Side-chain swaps in a minibinder against a Campylobacter cytochrome

The target is the monoheme c-type cytochrome of molybdopterin-containing oxidoreductase IV (DMSO/TMAO/BSO reductase family) from Campylobacter.

Target sequence: MRKILTHLALASLLLGAENFIGSNTEILDKVSGKPLATLLVGAKVEILKDDKEYVLAQYQGYLPEGSDISYARLGVLEADLKTTNLKALKQVEKVKDDYDNEWLKVSIKGFVKKDSLKPLATLQTEGEELFKTRCGGCHALHHYDEYNANVWPSVVESMRANSALDDTEFATLVRFLQSKAPTE

Starting binder sequence: MLAEALSSRKGHLRGPPEEIEEIVDPEQINPEHAAFIAAVVASGELKSGKAIRLFLMLRQAKTREQRRRYARKLVEELREEGITPEEAARRQ

Modelled complex:
Amino acid sequence: MRKILTHLALASLLLGAENFIGSNTEILDKVSGKPLATLLVGAKVEILKDDKEYVLAQYQGYLPEGSDISYARLGVLEADLKTTNLKALKQVEKVKDDYDNEWLKVSIKGFVKKDSLKPLATLQTEGEELFKTRCGGCHALHHYDEYNANVWPSVVESMRANSALDDTEFATLVRFLQSKAPTE
Amino acid sequence: MLAEALSSRKGHLRGPPEEIEEIVDPEQINPEHAAFIAAVVASGELKSGKAIRLFLMLRQAKTREQRRRYARKLVEELREEGITPEEAARRQ
């Protein structure tokens, strides 16, 4: 009984949850290889293989025509991945947004440092705590859905000169707020 | 990814004219569109999520044709929102 419960608990942790980027990191063509792109805080990946300090991961997202940034959702500017090497991205299909602009659904596989990954729940808790401590108390929590998801990056940036946010904290807070915000 | 040299107050994007001019270059897009968009951003009247998305897509576009298309769509959206070039220019 105890060994079965121990193995089930370990398997749950391994299947679990550390599949979101928790700090900006490079996705590499091989272990200790060349960077193909930068994955940004909040990006979701599929873990294909566990390889010690690295995982083999797959990212999918939406790249607007003429952009070097891939986003998590069509028409919402939740930045997931940036690259100047667009040839590293597999073009899955062309899609159009509500303004008839072309986007590409893209994917990439590569190696990502395991310690850059966090569970979604951890990112959400960290983002909410940052919002509480940096946005002036409980009254700010009642209003985080008043701004559009595409606006929140600029709102948080405007506070940055008078805050202690480092780059990871900034991105964590922004992606949290975008996840709570209206998109229309 | 950051709001590169732009700031926000109550959900409005705004920035200094010299940085806006780099984004809305009248040699790259319709000059009347460039002037309107620059005035709207400088005055803080870039408010809606739709308009902000179009402006950010304009900023990151790599070709003249794409910049012209995004600029045209942005102007159309701003006019549907009731923003006029004259009002935006006066608030600068």

Every structure and outcome here is a computed prediction, and none is a measurement.

The first variant is Q60R, in the binder's third helix. The starting glutamine rests against the target's S67 and hydrogen bonds to both S67 and Y71. With arginine, predicted affinity is lower, so the starting design remains the running best. The variant has no reliable pose from which to read contacts. A plausible reason is that a long, charged side chain overshoots hydroxyl groups that a neutral amide reaches comfortably.

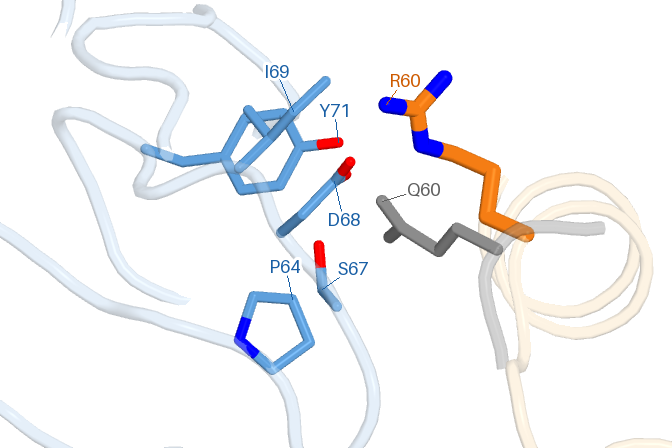
Q60R near target residues P64, S67, D68 and Y71, with the old side chain in gray, the new one in orange and the target's residues in blue. Each close-up shows one of several predicted models, with close polar atoms joined by dashes; the text counts only contacts that most of the models share.

G49A adds a methyl group earlier in the same helix, where glycine only grazes the target's N148 and N150. Computed binding goes up sharply, and the swap is carried forward. Alanine itself makes just light contact with target residues Y99, N148 and E184. Elsewhere, binder L56 gains contact with target N150 and binder K62 with target S67, while a few contacts lapse, including Q60's hydrogen bond to target Y71. These trades do not obviously explain so large a gain. Alanine favors a helix much more than glycine does, so it may steady this segment while taking up little room.

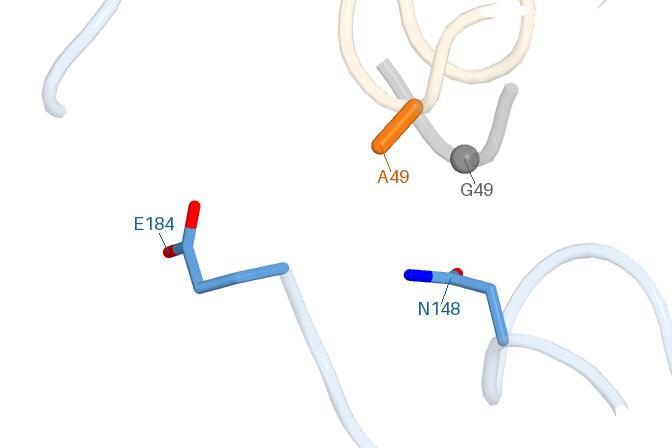
G49A shown with the target's N148 and E184.

In the binder's fourth helix, Y70W replaces a tyrosine that lies against the target's N101. The modelled interaction gets much weaker, and tyrosine stays. No dependable arrangement of the two proteins emerges. Tryptophan is also aromatic, but its broader double ring may not fit the space that tyrosine occupies.

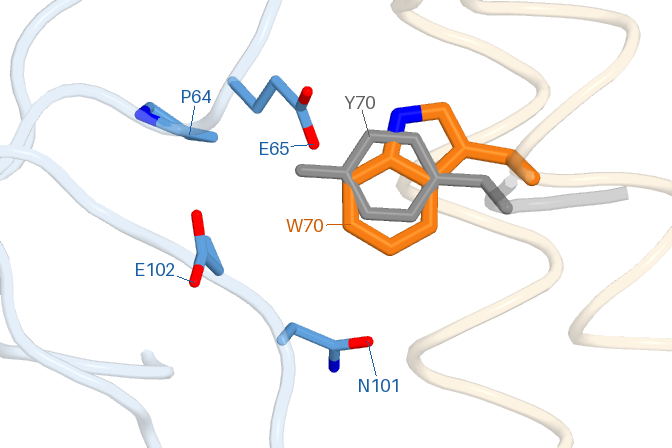
Y70W beside target residues P64, E65, N101 and E102.

Q60K returns to the binder's glutamine 60, which in the running best touches the target's P64 and hydrogen bonds to S67. The swap is predicted to be very damaging and is dropped. The binder's placement becomes uncertain, as it does with arginine. Both replacements bring a positive charge and remove an oxygen that can accept a hydrogen bond, which suggests that this site prefers a neutral polar group.

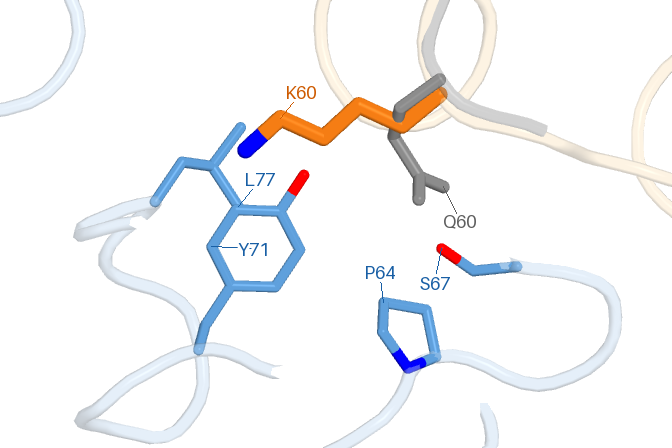
Q60K laid onto the earlier design's pose, with the target's P64, S67, Y71 and L77.

G11R sits in a loop near the start of the binder, where glycine brushes the target's Y147 and V151. Predicted affinity is far lower than for the running best. The binder shifts on the target, and the arginine finds no lasting partner. Glycine can adopt backbone angles and fit gaps that larger residues cannot, and either property could matter here.

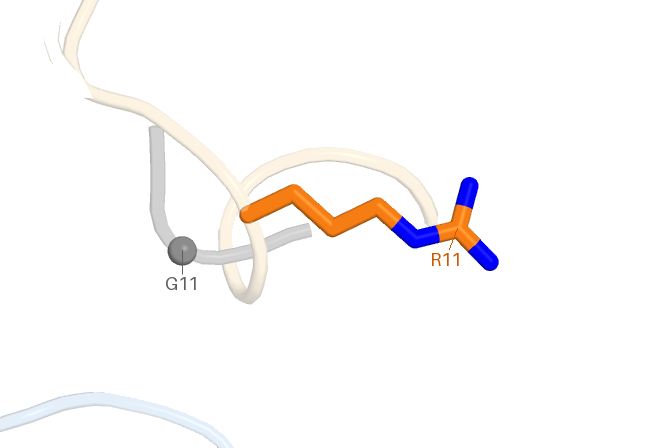
G11R with the old binder laid onto the new pose and no target residue near enough to draw.

K62Q alters the loop between the binder's third and fourth helices. The lysine lies against the target's S67 and D68, and its backbone hydrogen bonds to the backbone of target G66. Computed binding goes down, so lysine is kept. Glutamine preserves all of those contacts, which leaves charge as a likely explanation: a neutral amide cannot supply lysine's attraction to the acidic D68.

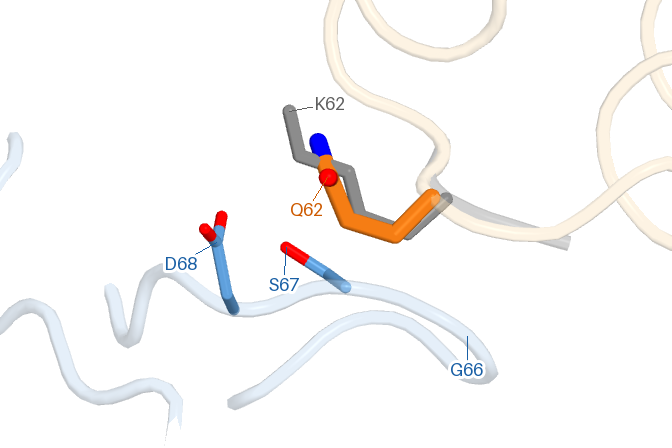
K62Q alongside the target's G66, S67 and D68.

I52L moves a branch point in the third helix, where the binder's isoleucine meets the target's V151. This swap is expected to reduce affinity greatly, and the running best is unchanged. The leucine variant cannot be placed with confidence. Because the two side chains are alike in size and greasiness, the result points to shape, with isoleucine's branch near the backbone perhaps fitting better against the valine.

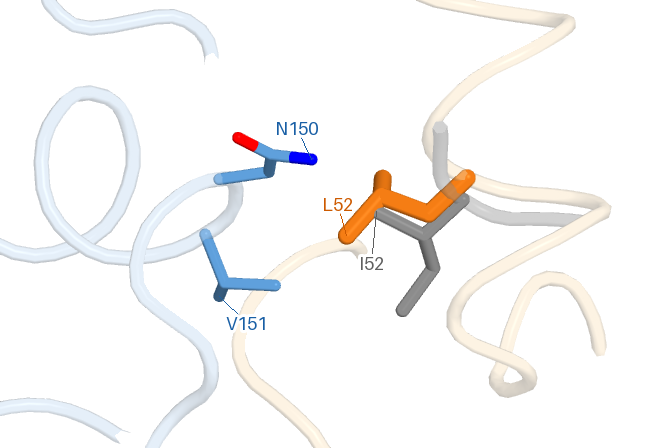
I52L next to target residues N150 and V151.

A49I puts a larger, branched side chain where the binder's alanine lightly touches the target's Y99, N148 and E184. Computed binding drops steeply, and alanine stays. There is no trustworthy pose to inspect, but glycine, alanine and isoleucine together suggest a narrow size window. A methyl group may support the helix, whereas more bulk probably crowds the target.

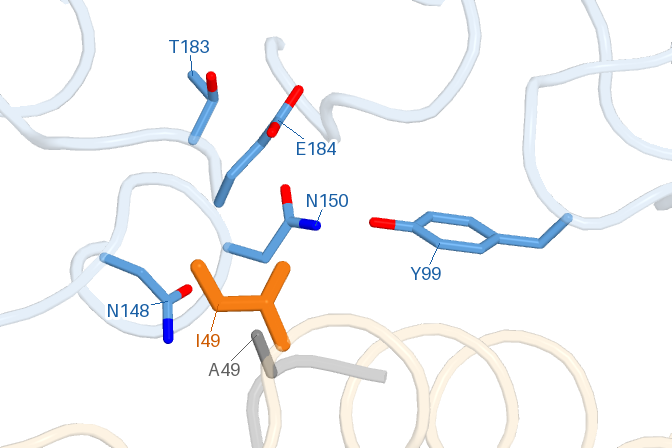
A49I among the target's Y99, N148, N150, T183 and E184.

M57L changes a third-helix methionine that nestles against the target's P64, L77 and W103. The modelled interaction gets stronger, making G49A+M57L the running best. Leucine keeps P64 and W103 and reaches target N101 in place of L77. Binder A49 now settles against target E184, while binder L56 lets go of target L77 and binder K62 of target S67. Leucine is less flexible than methionine, so it may fill the nonpolar space by the proline and tryptophan rings while giving up less freedom of movement.

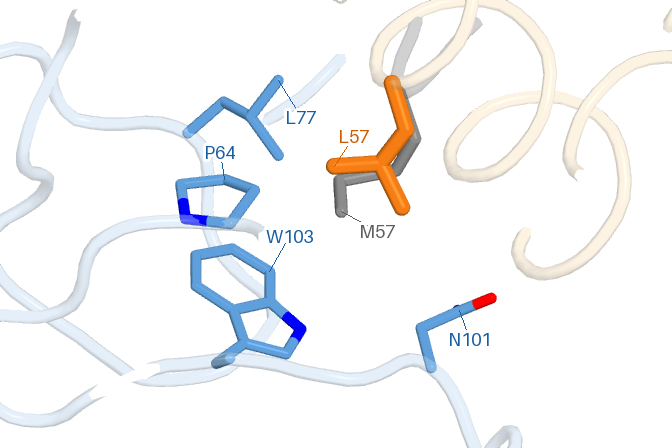
M57L with target residues P64, L77, N101 and W103.

Next door, L56H exchanges a binder leucine that rests on the target's N150. Predicted affinity is much lower, and the swap is set aside. Histidine contacts target L77 instead, the binder changes position, and its L57 loses target W103. New polar contacts appear, including salt bridges from binder K62 to target D68 and from binder R69 to target E65. They seem unable to make up for the disturbed packing along the third helix.

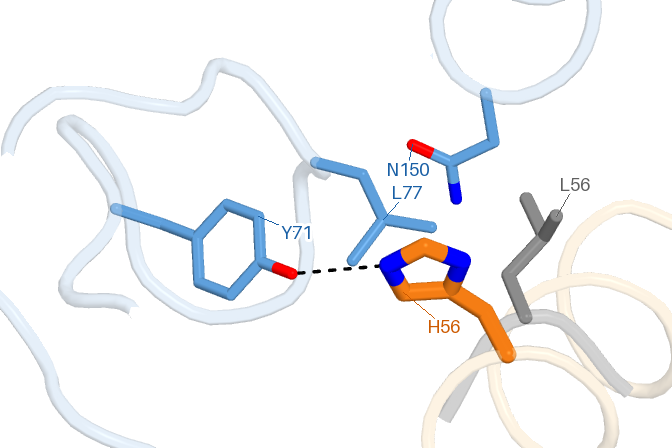
L56H near the target's Y71, L77 and N150.

G15L lies in the binder's early loop, at a glycine with no consistent target contact. The swap is predicted to be tolerated, with about the same affinity, and is not carried forward. Leucine skims the target's S154, and binder K10 picks up a contact with target E146. These touches are probably too peripheral to add much.

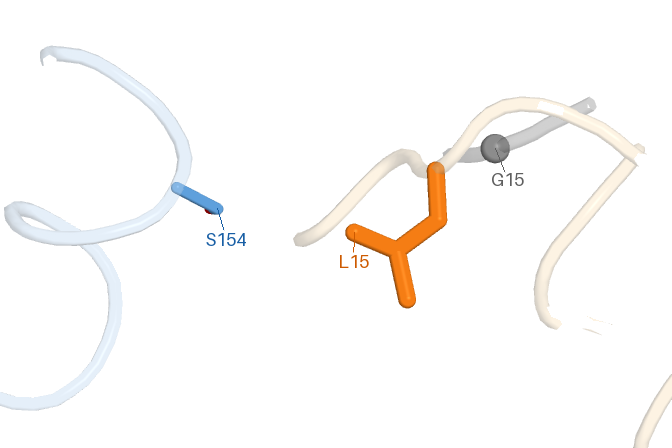
G15L and the target's S154.

L57H places a polar ring where the binder's leucine sits against the target's P64, N101 and W103. The modelled interaction becomes far weaker, so leucine remains. No clear binding pose is found. Methionine and leucine both fare much better here, which suggests that this patch needs a nonpolar side chain and offers histidine's nitrogens no suitable partners.

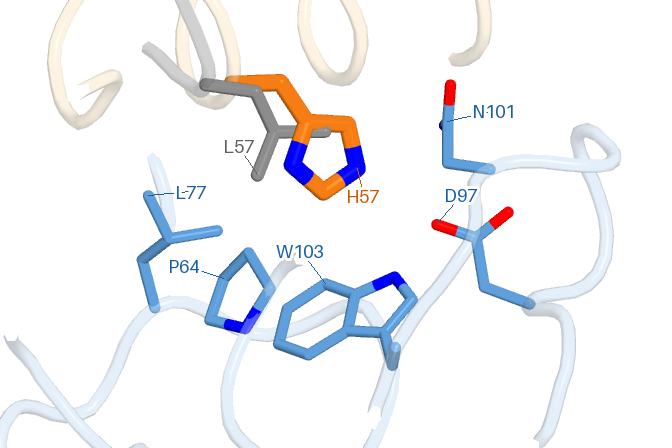
L57H laid onto the earlier design's pose, with target residues P64, L77, D97, N101 and W103.

L56V shortens the binder leucine that contacts the target's N150. It is expected to reduce affinity, and the running best holds. Like histidine, valine ends up against target L77 in a shifted pose. Binder L57 loses target N101 and W103, and binder A49 trades target E184 for N148, though binder Q60 gains packing against target S67. Since both replacements at position 56 separate L57 from W103, leucine here may help hold the whole helix in register.

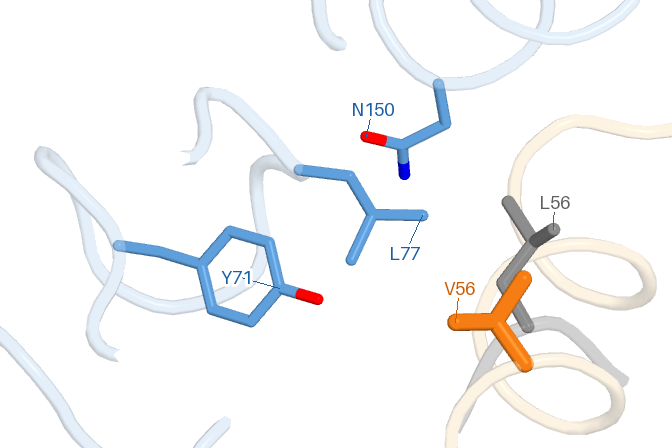
L56V beside target residues Y71, L77 and N150.

S8A removes a hydroxyl group from the binder's early loop, where serine makes only glancing contact with the target's Y147. Computed binding is essentially unchanged, and serine is retained. Alanine has no persistent contact with the target, so the hydroxyl appears to contribute little in the running best.

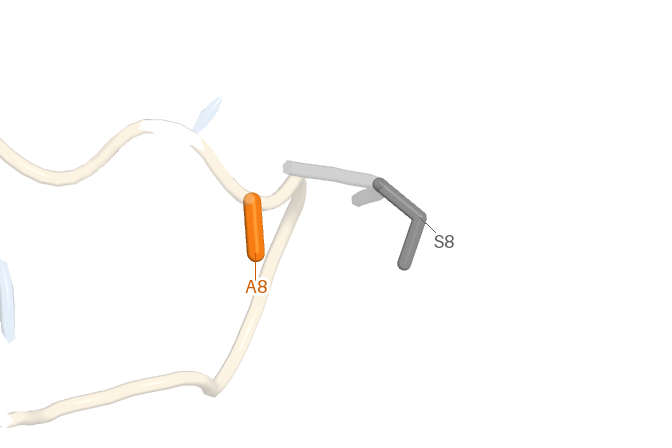
S8A with the old binder laid onto the new pose and no target residue within drawing range.

K50Y replaces a third-helix lysine that leans on the target's Y99. Predicted affinity is lower, and lysine keeps its place. Tyrosine still contacts Y99 and even hydrogen bonds to its backbone, while binder Q66 and R69 gain polar contacts with target E65. The contacts therefore do not explain the loss. One possibility is that lysine's positive charge suits the acidic stretch around Y99, which includes target D97, D98 and D100.

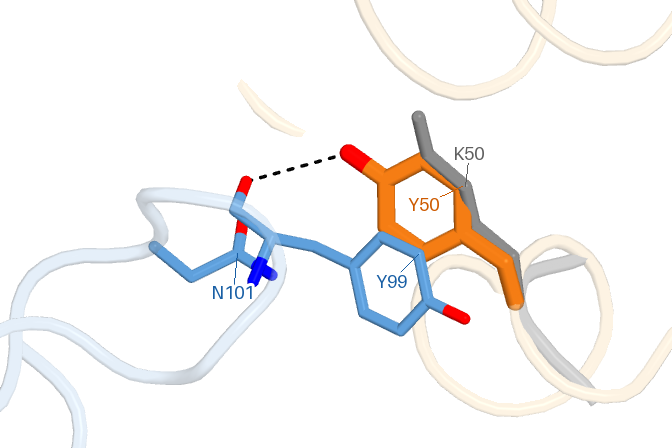
K50Y with the target's Y99 and N101.

Y70V puts a small, branched residue in place of the fourth-helix tyrosine that touches the target's N101. The swap is predicted to be severely damaging and is not kept. Valine makes no sustained target contact, and binder K73 loses its hydrogen bond to N101, although binder R69 gains a salt bridge to target E65. With valine apparently too short and tryptophan perhaps too broad, tyrosine seems well sized for this spot.

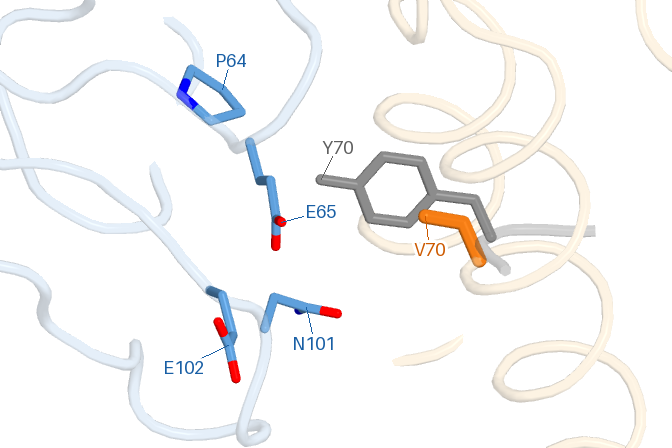
Y70V near target residues P64, E65, N101 and E102.

The best design overall is G49A+M57L, with a confidently modelled interface and far higher predicted affinity than the start.

Final binder sequence: MLAEALSSRKGHLRGPPEEIEEIVDPEQINPEHAAFIAAVVASGELKSAKAIRLFLLLRQAKTREQRRRYARKLVEELREEGITPEEAARRQ

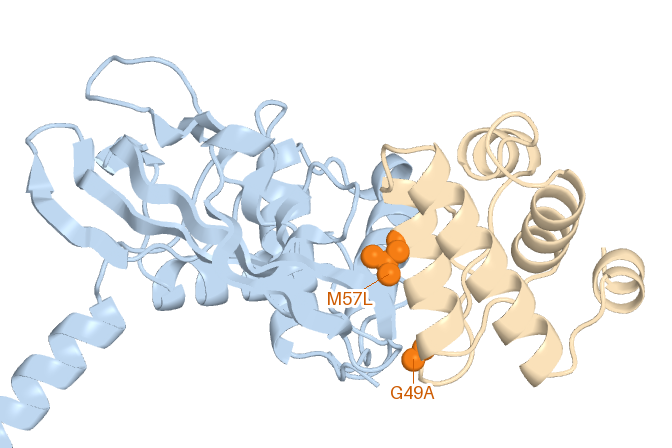
The whole final complex, with the target in pale blue, the binder in pale orange and the changed side chains, A49 and L57, as orange spheres.

Against this target, the predictions favor a binder whose third helix carries the interface with closely fitted nonpolar side chains. They prefer a small alanine at position 49 beside target E184, isoleucine at 52 against target V151, leucine at 56 against target N150, and leucine at 57 against target P64, N101 and W103.

Around that core, they favor a neutral glutamine at binder position 60 to hydrogen bond with target S67, lysine at 62 beside target D68, and lysine at 50 against target Y99. From the fourth helix, tyrosine is preferred at position 70, where it meets target N101. Binder R53 forms salt bridges with target D97 and D98, binder Q66 touches target E65, and binder K73 hydrogen bonds to target N101 and the backbone of D100, though no swap tests these positions.

The changes to avoid, going by the predictions, are glycine or extra bulk at binder position 49, histidine at 56 or 57, positive charge at 60, giving up the lysines at 50 and 62, and a much larger or smaller residue at 70. Even conservative swaps such as I52L and L56V lower computed binding. The early loop tolerates S8A and G15L but not G11R. An added salt bridge or hydrogen bond does not by itself signal an improvement, and the predictions favor keeping the helix's nonpolar fit intact.